A tryptophan on a β-strand, close to a helical patch of methionine, leucine and tyrosine, is the most distinctive residue of the site considered here. The target is a bacterial nucleotidyl transferase of the AbiEii/AbiGii toxin family, and the binder is a nanobody, numbered sequentially rather than by an antibody scheme. All structures and binding outcomes below are computed, not measured.

Target sequence: MPDGPWQGLFRHALTLIDEIRIHGTANPFWTFGGGTVLMLRYGHRMSKDIDIFVPNPQYLGYVKSRISDAASDITTDYEEHAEFVKLVLPDGEIDFVVSRNLTTPGFDEWTLMDHPMKVETAAEIVAKKMWHRGDRPTARDLFDLSLVIEREPDSLMAAGGVPDSPSRNLSANPGRAPRFPAAALQ

Starting nanobody: QVQLVESGGGLVQPGGSLRLSCAASGFTLDDYLMGWFRQDPGKEREFVAALKAKFGITAYADSVKGRFTISRDNAKNTLYLQMNNPKPEDTAVYYCARGDYYGNMYPASSYDYWGQGTQVTVSS

A model of the two together, with the target as the first chain:
């Protein structure tokens, strides 16, 4: 029995990663990232959704409920897109996202729930948030960024070679729709 | 009063094993970042292992992965470092340390409280 909501979702994510390993390629590269990893690093806020990053879009095929019996046993409620699969469960979401590391090395090696794994660094998490939402960050994104700046400024300075983000282009194009509820509450 | 007291150091043969203990008082281990560091004379303290027990996170220096294990016993409020298959390069003074939970696990600067250290010598 997992001790909290993120642990239960993460056990499901490990099962789905096994589908990639069993039916796709041995020793698939993947990282655990996103806001839940930032919670694990800092304990600053609650987070439960699971973000798994993979380098190869073919990996997404192995975790779709339509294709995988293991995925279907976990949930039949999922969203399929070219660069991600989102599995929706009562307790939260598991996202498999095609993305390369934006920083170097981009991850640390932890043991978590008796499983050795690669987890995104705080700099990598923030880099990915800025890559996707830099023109309209959520209140959650800004809080996370400010904490990483406070705690690990040297890691962010070392990551300064991150490629140009679409958010820089979005910031120069004011026609992008803002996130009304988050922006209003700021 | 925060206090960290290391014990269990000594002489060990290569390929043997040794367990270091760090008795903690004045705080609950699981609320903090806990770590083991080691230091050769004249050098900076080197990261060995860390534990954020609240979420069961452990991390290790590359030089000790697969050989050393960090753990704790909540009933005794004690942190451990199990040293299996030690090498002569592991000879050092070993320090137990505590930092704020929010601290980065790897740099010594994240840790505000330190024990007095315990000597480990791996015979050549």
């Amino acid at each position: 029995m997992p001790d909290g909501p993120w642990q239960g979702l993460f056990r499901h994510a490990l099962t789905l990663i096994d589908e990639i390993r069993i039916h796709g390629t041995a020793n698939p590269f993947w990282t655990f990232g996103g806001g839940t990893v930032l919670m694990l690093r800092y304990g600053h806020r609650m987070s439960k959704d699971i973000d798994i990053f993979v380098p190869n879009p073919q990996y997404l095929g192995y975790v779709k409920s339509r294709i995988s019996d293991a995925a279907s046993d976990i949930t039949t409620d999922y969203e399929e897109h070219a660069e991600f699969v989102k599995l929706v469960l009562p307790d939260g979401e598991i996202d498999f996202v095609v993305s390369r590391n934006l920083t170097t090395p981009g991850f640390d090696e932890w043991t978590l729930m008796d499983h050795p794994m690669k987890v995104e660094t705080a700099a990598e998490i923030v880099a990915k948030k800025m890559w996707h939402r830099g023109d309209r960050p959520t209140a959650r994104d800004l809080f996370d960024l400010s904490l990483v700046i406070e705690r690990e400024p040297d890691s962010l300075m070392a990551a300064g070679g991150v490629p140009d983000s679409p958010s820089r282009n979005l910031s120069a194009n004011p026609g992008r729709a803002p996130r009304f509820p988050a922006a209003a509450l700021q | 009063q925060v206090q960290l007291v290391e014990s269990g150091g000594g002489l060990v043969q290569p390929g043997g094993s040794l367990r270091l203990s760090c008795a903690a008082s004045g705080f609950t281990l699981d609320d903090y970042l806990m770590g083991w560091f080691r230091q050769d004379p004249g050098k900076e303290r080197e990261f060995v292992a860390a534990l954020k027990a609240k979420f069961g996170i452990t991390a290790y220096a590359d030089s000790v992965k697969g050989r050393f294990t960090i753990s704790r016993d909540n009933a005794k409020n004690t942190l451990y470092l199990q040293m299996n298959n030690p090498k002569p390069e592991d000879t050092a003074v070993y320090y137990c340390a505590r930092g704020d939970y929010y601290g980065n696990m790897y740099p010594a600067s994240s840790y505000d409280y330190w024990g007095q250290g315990t000597q480990v010598t791996v015979s050549s």

The starting design is the first baseline, the best design so far against which a variant is compared. In its CDR2, K52 hydrogen-bonds to the backbone of target R41, F55 rests against target W6, M39 and L40, I57 lies on target L40 and W110, and T58 pairs its backbone with that of target T111. In CDR3, Y101 and Y102 meet target Y42, while M105 and Y106 engage target W110. Framework K65 forms a salt bridge with target E109.

If we introduce K52F and F55V into the binder, we see far looser predicted binding. No reliable pose remains. Phenylalanine cannot donate the lysine's hydrogen bond to target R41, and valine offers less surface than F55 to the hydrophobic patch around target L40, so either swap could be responsible.

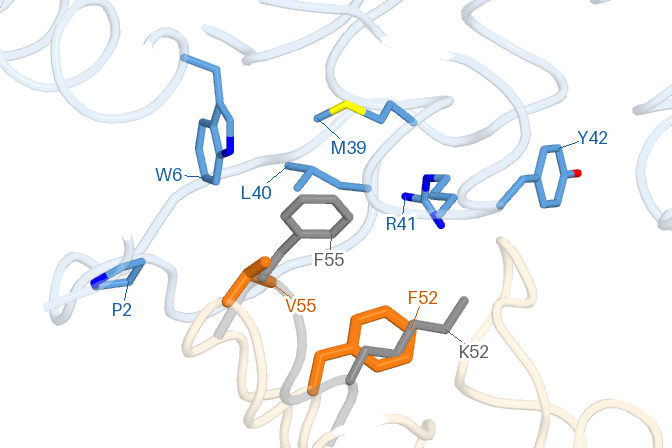
K52F and F55V beside target W6, M39, L40 and R41, with old side chains gray, new ones orange and target residues blue. In every panel, a dashed line is a polar contact in that particular model; the description keeps to bonds found in a majority of the models.

The I57S and N104Y variant is expected to bind far worse, and it cannot be placed with confidence. Serine puts a small polar group where isoleucine covered target L40 and W110, a plausible cost, although tyrosine also adds bulk where N104 only grazed target E152.

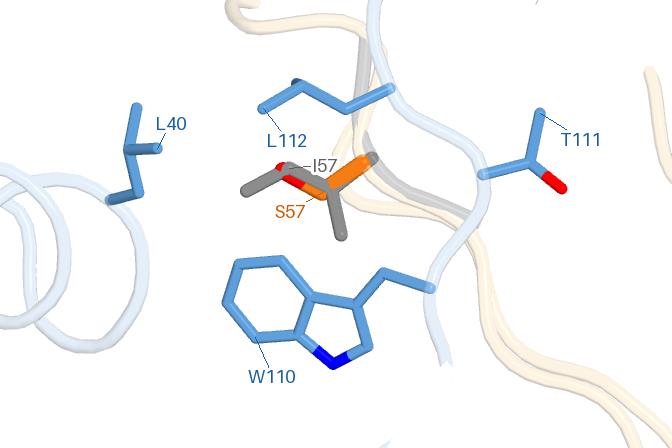
I57S laid onto the baseline pose, near target L40, W110 and L112.

Bearing K52I and F55N, the binder is predicted to hold the target far less strongly. Its position is again uncertain. Isoleucine has no side-chain donor for the backbone of target R41, and a polar asparagine seems a poor replacement for a ring against target W6, M39 and L40.

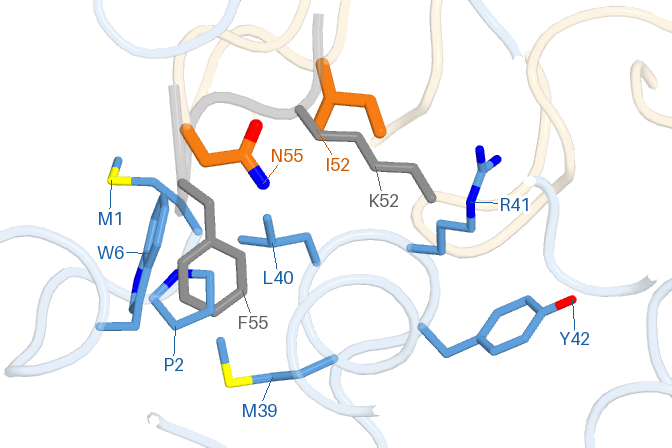
K52I and F55N with target W6, M39, L40 and R41.

The modelled interaction between the target and the I57M and Y102I variant suffers greatly, leaving no dependable pose. Both new residues are hydrophobic, so shape may matter: flexible methionine replaces a branched side chain on target L40 and W110, and isoleucine replaces a flat ring against target Y42, G43 and R151.

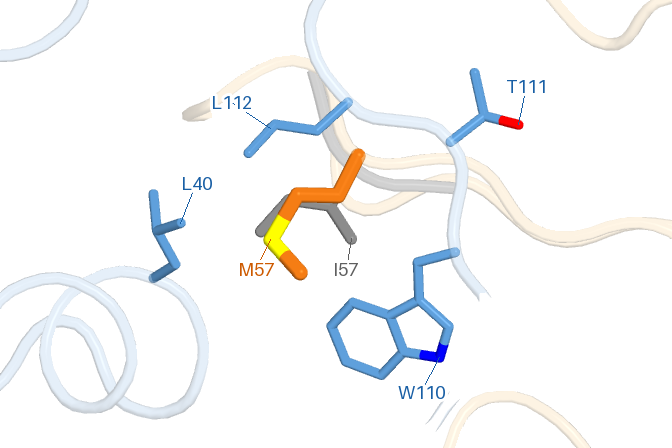
I57M among target L40, W110, T111 and L112.

For Y101H with N104S, the computed consequence is that binding worsens sharply. Binder Y101 lay against target Y42 and hydrogen-bonded to the backbone of target L40, whereas N104 hardly met the target. The shorter histidine may fail to reproduce those contacts, but there is no trustworthy pose to confirm it.

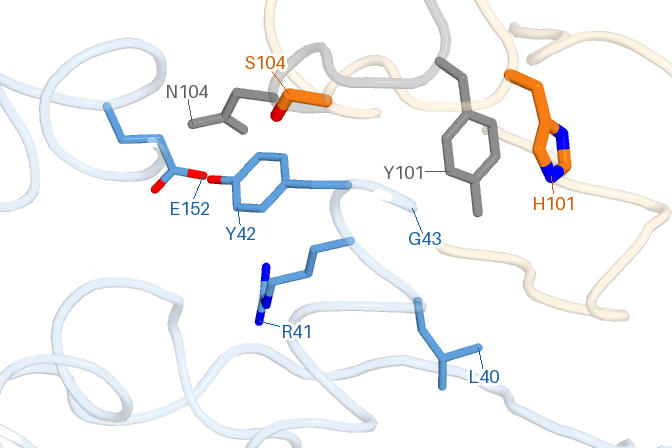
Y101H and N104S with target L40, Y42 and E152.

If we introduce I57V alone, predicted binding is far looser. Valine is just one carbon smaller, yet the nanobody no longer settles in a convincing position. The starting interface apparently depends on how isoleucine fits against target L40 and W110.

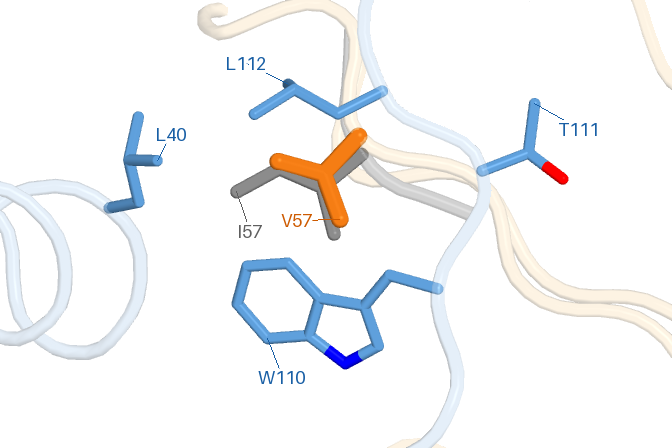
I57V beside target L40, W110 and L112.

The K52R and Y101L variant binds far worse in the prediction, with no clear placement. Arginine keeps the charge but changes the geometry of the donor facing target R41, and leucine lacks both the ring and the hydroxyl that Y101 presented to target Y42 and L40. The two effects cannot be separated.

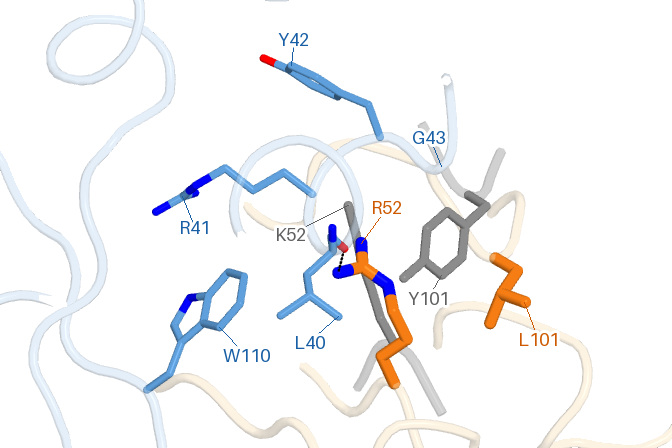
K52R and Y101L near target L40, R41 and Y42.

Bearing G56K and P107K, the binder is predicted to bind far more strongly, and this variant becomes the baseline. G56 only skimmed target T111 to M113, and P107 had no lasting contact. Now K56 forms a salt bridge with target D114, and K107 another with target D154. Pairing with these acidic residues probably helps, although neither swap is tested alone. Elsewhere, binder K52 gains a hydrogen bond to the backbone of target L40, F55 meets target Q7 and pairs backbones with target M113, and I57 leaves target L40.

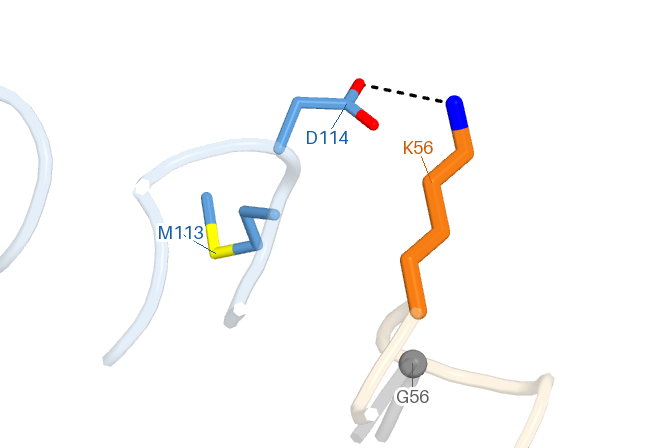
G56K with target M113 and D114.

The computed interaction between the target and the Y102F variant suffers badly. Phenylalanine keeps the tyrosine's packing against target Y42 and G43 and its backbone hydrogen bond to target R151. It even adds target M1, while binder F55 reaches target P2. The hydroxyl appears to matter, but these contacts do not explain why.

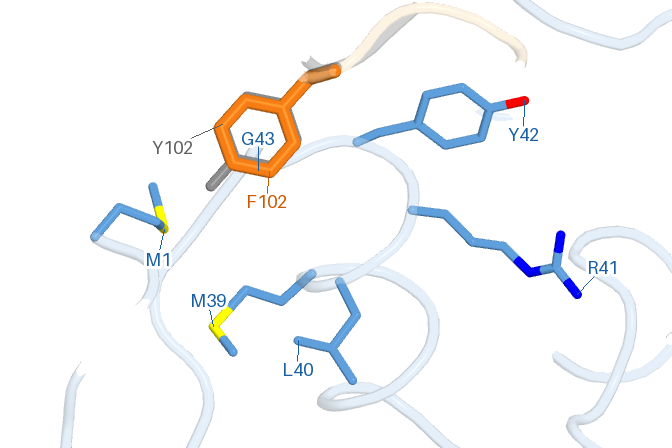
Y102F beside target M1, Y42 and G43.

With K56I, predicted binding worsens greatly. The salt bridge to target D114 disappears, and isoleucine merely brushes target T111 to D114. This single swap suggests that position 56 benefits from a side chain able to engage the carboxylate, which a hydrocarbon cannot do.

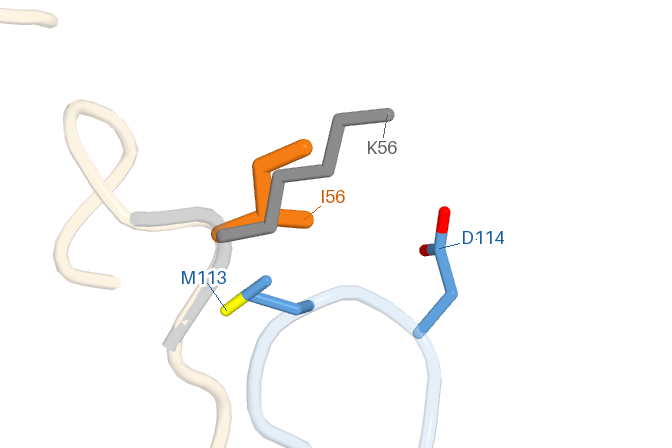
K56I next to target M113 and D114.

If we introduce T58Q, we see tighter predicted binding, and the swap joins the baseline. Glutamine retains the backbone hydrogen bond with target T111 and also lies against that residue, presumably through its longer reach. The backbone bond to target M113 passes from binder F55 to K56, which now also leans on M113, while F55 releases target Q7. CDR2 may thus fit better along the target strand.

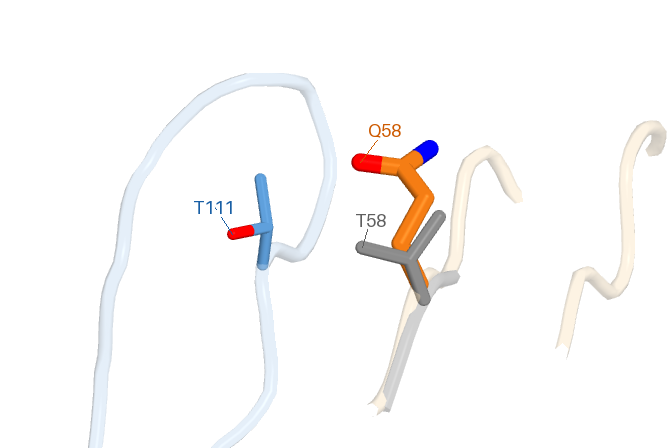
T58Q alongside target T111.

The modelled interaction between the target and the K56N and S110T variant suffers. Lysine's salt bridge to target D114 and its backbone bond and packing with target M113 are lost, leaving asparagine with only glancing contacts. Binder position 110 has no stable contact before or after. Binder I57 trades target L112 for L40, and the hydrogen bond to the L40 backbone passes from binder K52 to Y101. Binder D62 also approaches target E109, a possible source of charge repulsion.

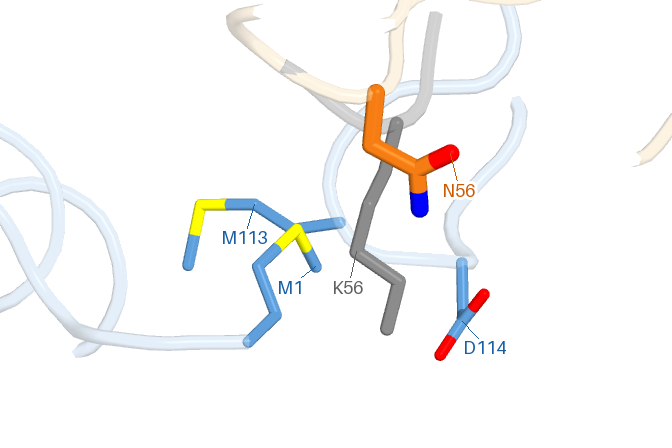
K56N with target M1, M113 and D114.

The K56H and N104T variant is expected to bind worse. Histidine keeps none of the lysine's bonds to target M113 and D114, and threonine, like the asparagine before it, scarcely reaches target E152. The pose shifts, again taking binder I57 off target L112 and bringing binder D62 near target E109, so the cost may be spread across the interface.

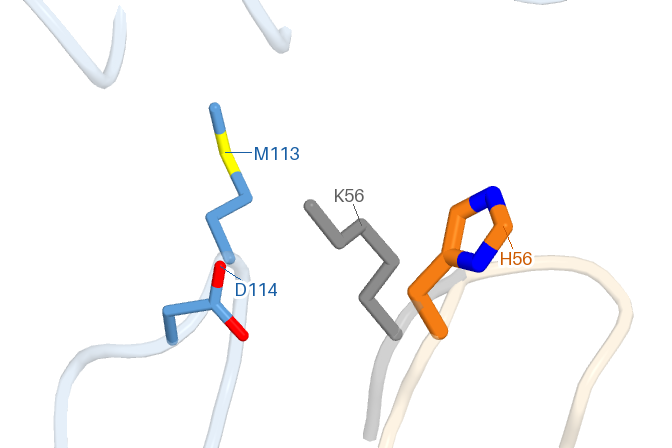
K56H near target M113 and D114.

Bearing A59P and G103Y, the binder has far weaker predicted binding and no credible pose. Both original residues made only light contact, A59 with target E109 and W110, and G103 with target R41 and Y42. Proline may distort the backbone next to binder Q58, or tyrosine may crowd a place suited to glycine.

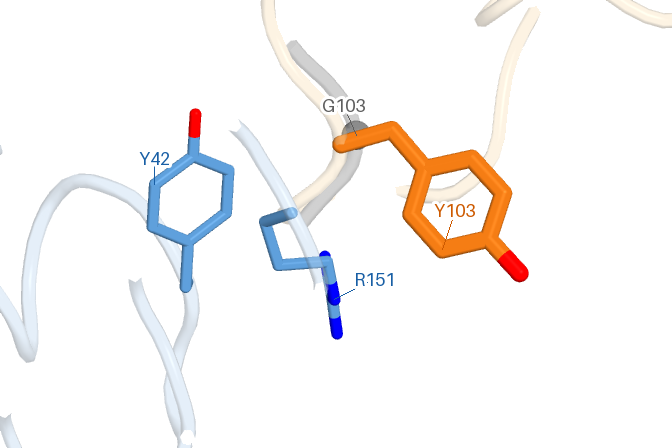
G103Y laid onto the baseline pose, with target Y42 and R151.

For I57V together with K107R, the computed result is that binding worsens. Valine stays on target W110 but loses target L112. Lysine at binder position 107 no longer has a persistent contact in this baseline, and arginine makes none either. The shorter side chain at 57 is the likelier cause, in keeping with the earlier result for I57V alone.

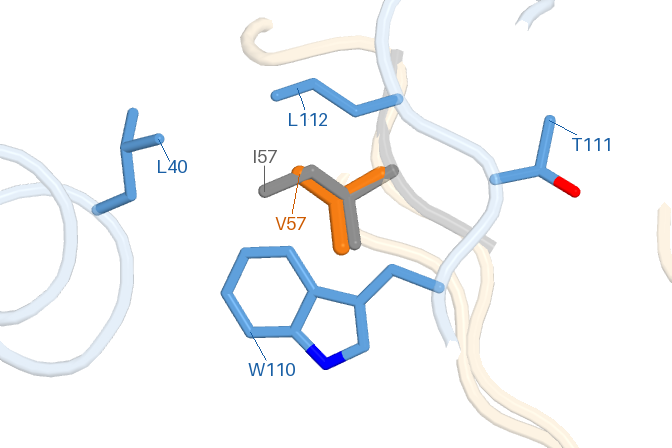
I57V with target L40, W110, T111 and L112.

If we introduce K56N and Y101M, we see tighter predicted binding, and both swaps enter the baseline. Here asparagine preserves the backbone bond and packing with target M113 and replaces the salt bridge to target D114 with a hydrogen bond. Y101 has by now no steady hold on the target, and neither does methionine. Since K56N fared worse alongside S110T, the accompanying swap seems to matter, though the contacts do not reveal how. A positive charge at 56 appears dispensable if a bond to D114 survives.

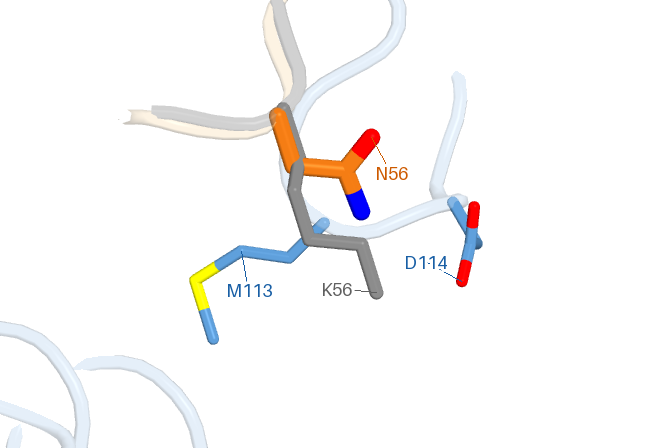
K56N beside target M113 and D114.

The N56Q and N104P variant is predicted to bind far worse. Glutamine keeps the contacts with target M113 but loses the hydrogen bond to target D114, perhaps because it is longer. Proline settles against target Y42, which N104 only grazed, while binder G103 pairs backbones with target R41 and binder K54 touches target M1. These additions do not compensate, and either the missing bond or a stiffened CDR3 could account for the decline.

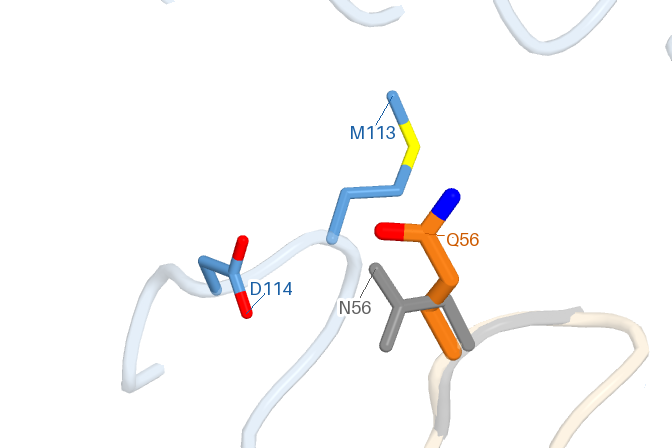
N56Q next to target M113 and D114.

The best design overall is therefore the baseline reached with K56N and Y101M. It differs from the start by G56N, T58Q, Y101M and P107K, and it is predicted to bind far better, through a confidently modelled interface.

Final nanobody: QVQLVESGGGLVQPGGSLRLSCAASGFTLDDYLMGWFRQDPGKEREFVAALKAKFNIQAYADSVKGRFTISRDNAKNTLYLQMNNPKPEDTAVYYCARGDMYGNMYKASSYDYWGQGTQVTVSS

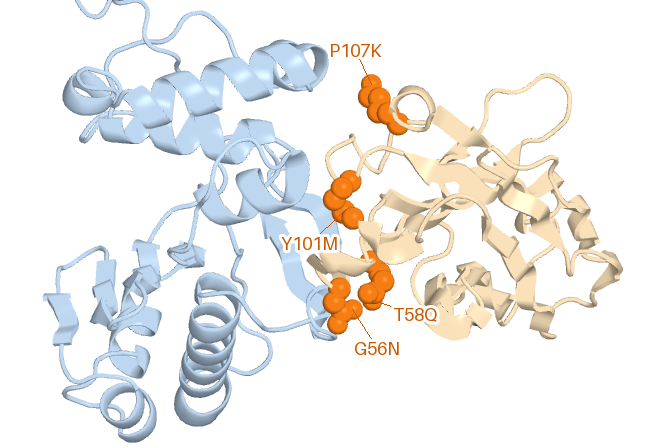
The whole final complex, with the target pale blue, the binder pale orange and the side chains that differ from the start as orange spheres.

The predictions favor a binder whose CDR2 runs along target W110 to D114, with backbone hydrogen bonds from position 58 to target T111 and from position 56 to target M113. Glutamine at 58 adds packing, and isoleucine at 57 spans target W110 and L112. Position 56 does best with a side chain that bonds to target D114, either lysine or, in the company of M101, asparagine. Around this segment, the favored binder keeps K52 as a donor to the backbone of target L40 and R41, the F55 ring on target L40, and tyrosine at 102 against target Y42 and G43. Binder M105 and Y106 on target W110, and K65 on target E109, also carry contacts but are never varied. M101 and K107 arrive in favorable pairs of swaps, yet have no lasting contact in the final design.

The predictions most clearly disfavor shortening I57, removing the Y102 hydroxyl and placing isoleucine at 56, each shown by a single swap. On the less direct evidence of paired swaps, they also argue against replacing K52 and F55, against histidine or glutamine at 56, and against proline or bulky rings among the lightly contacting positions 59, 103 and 104.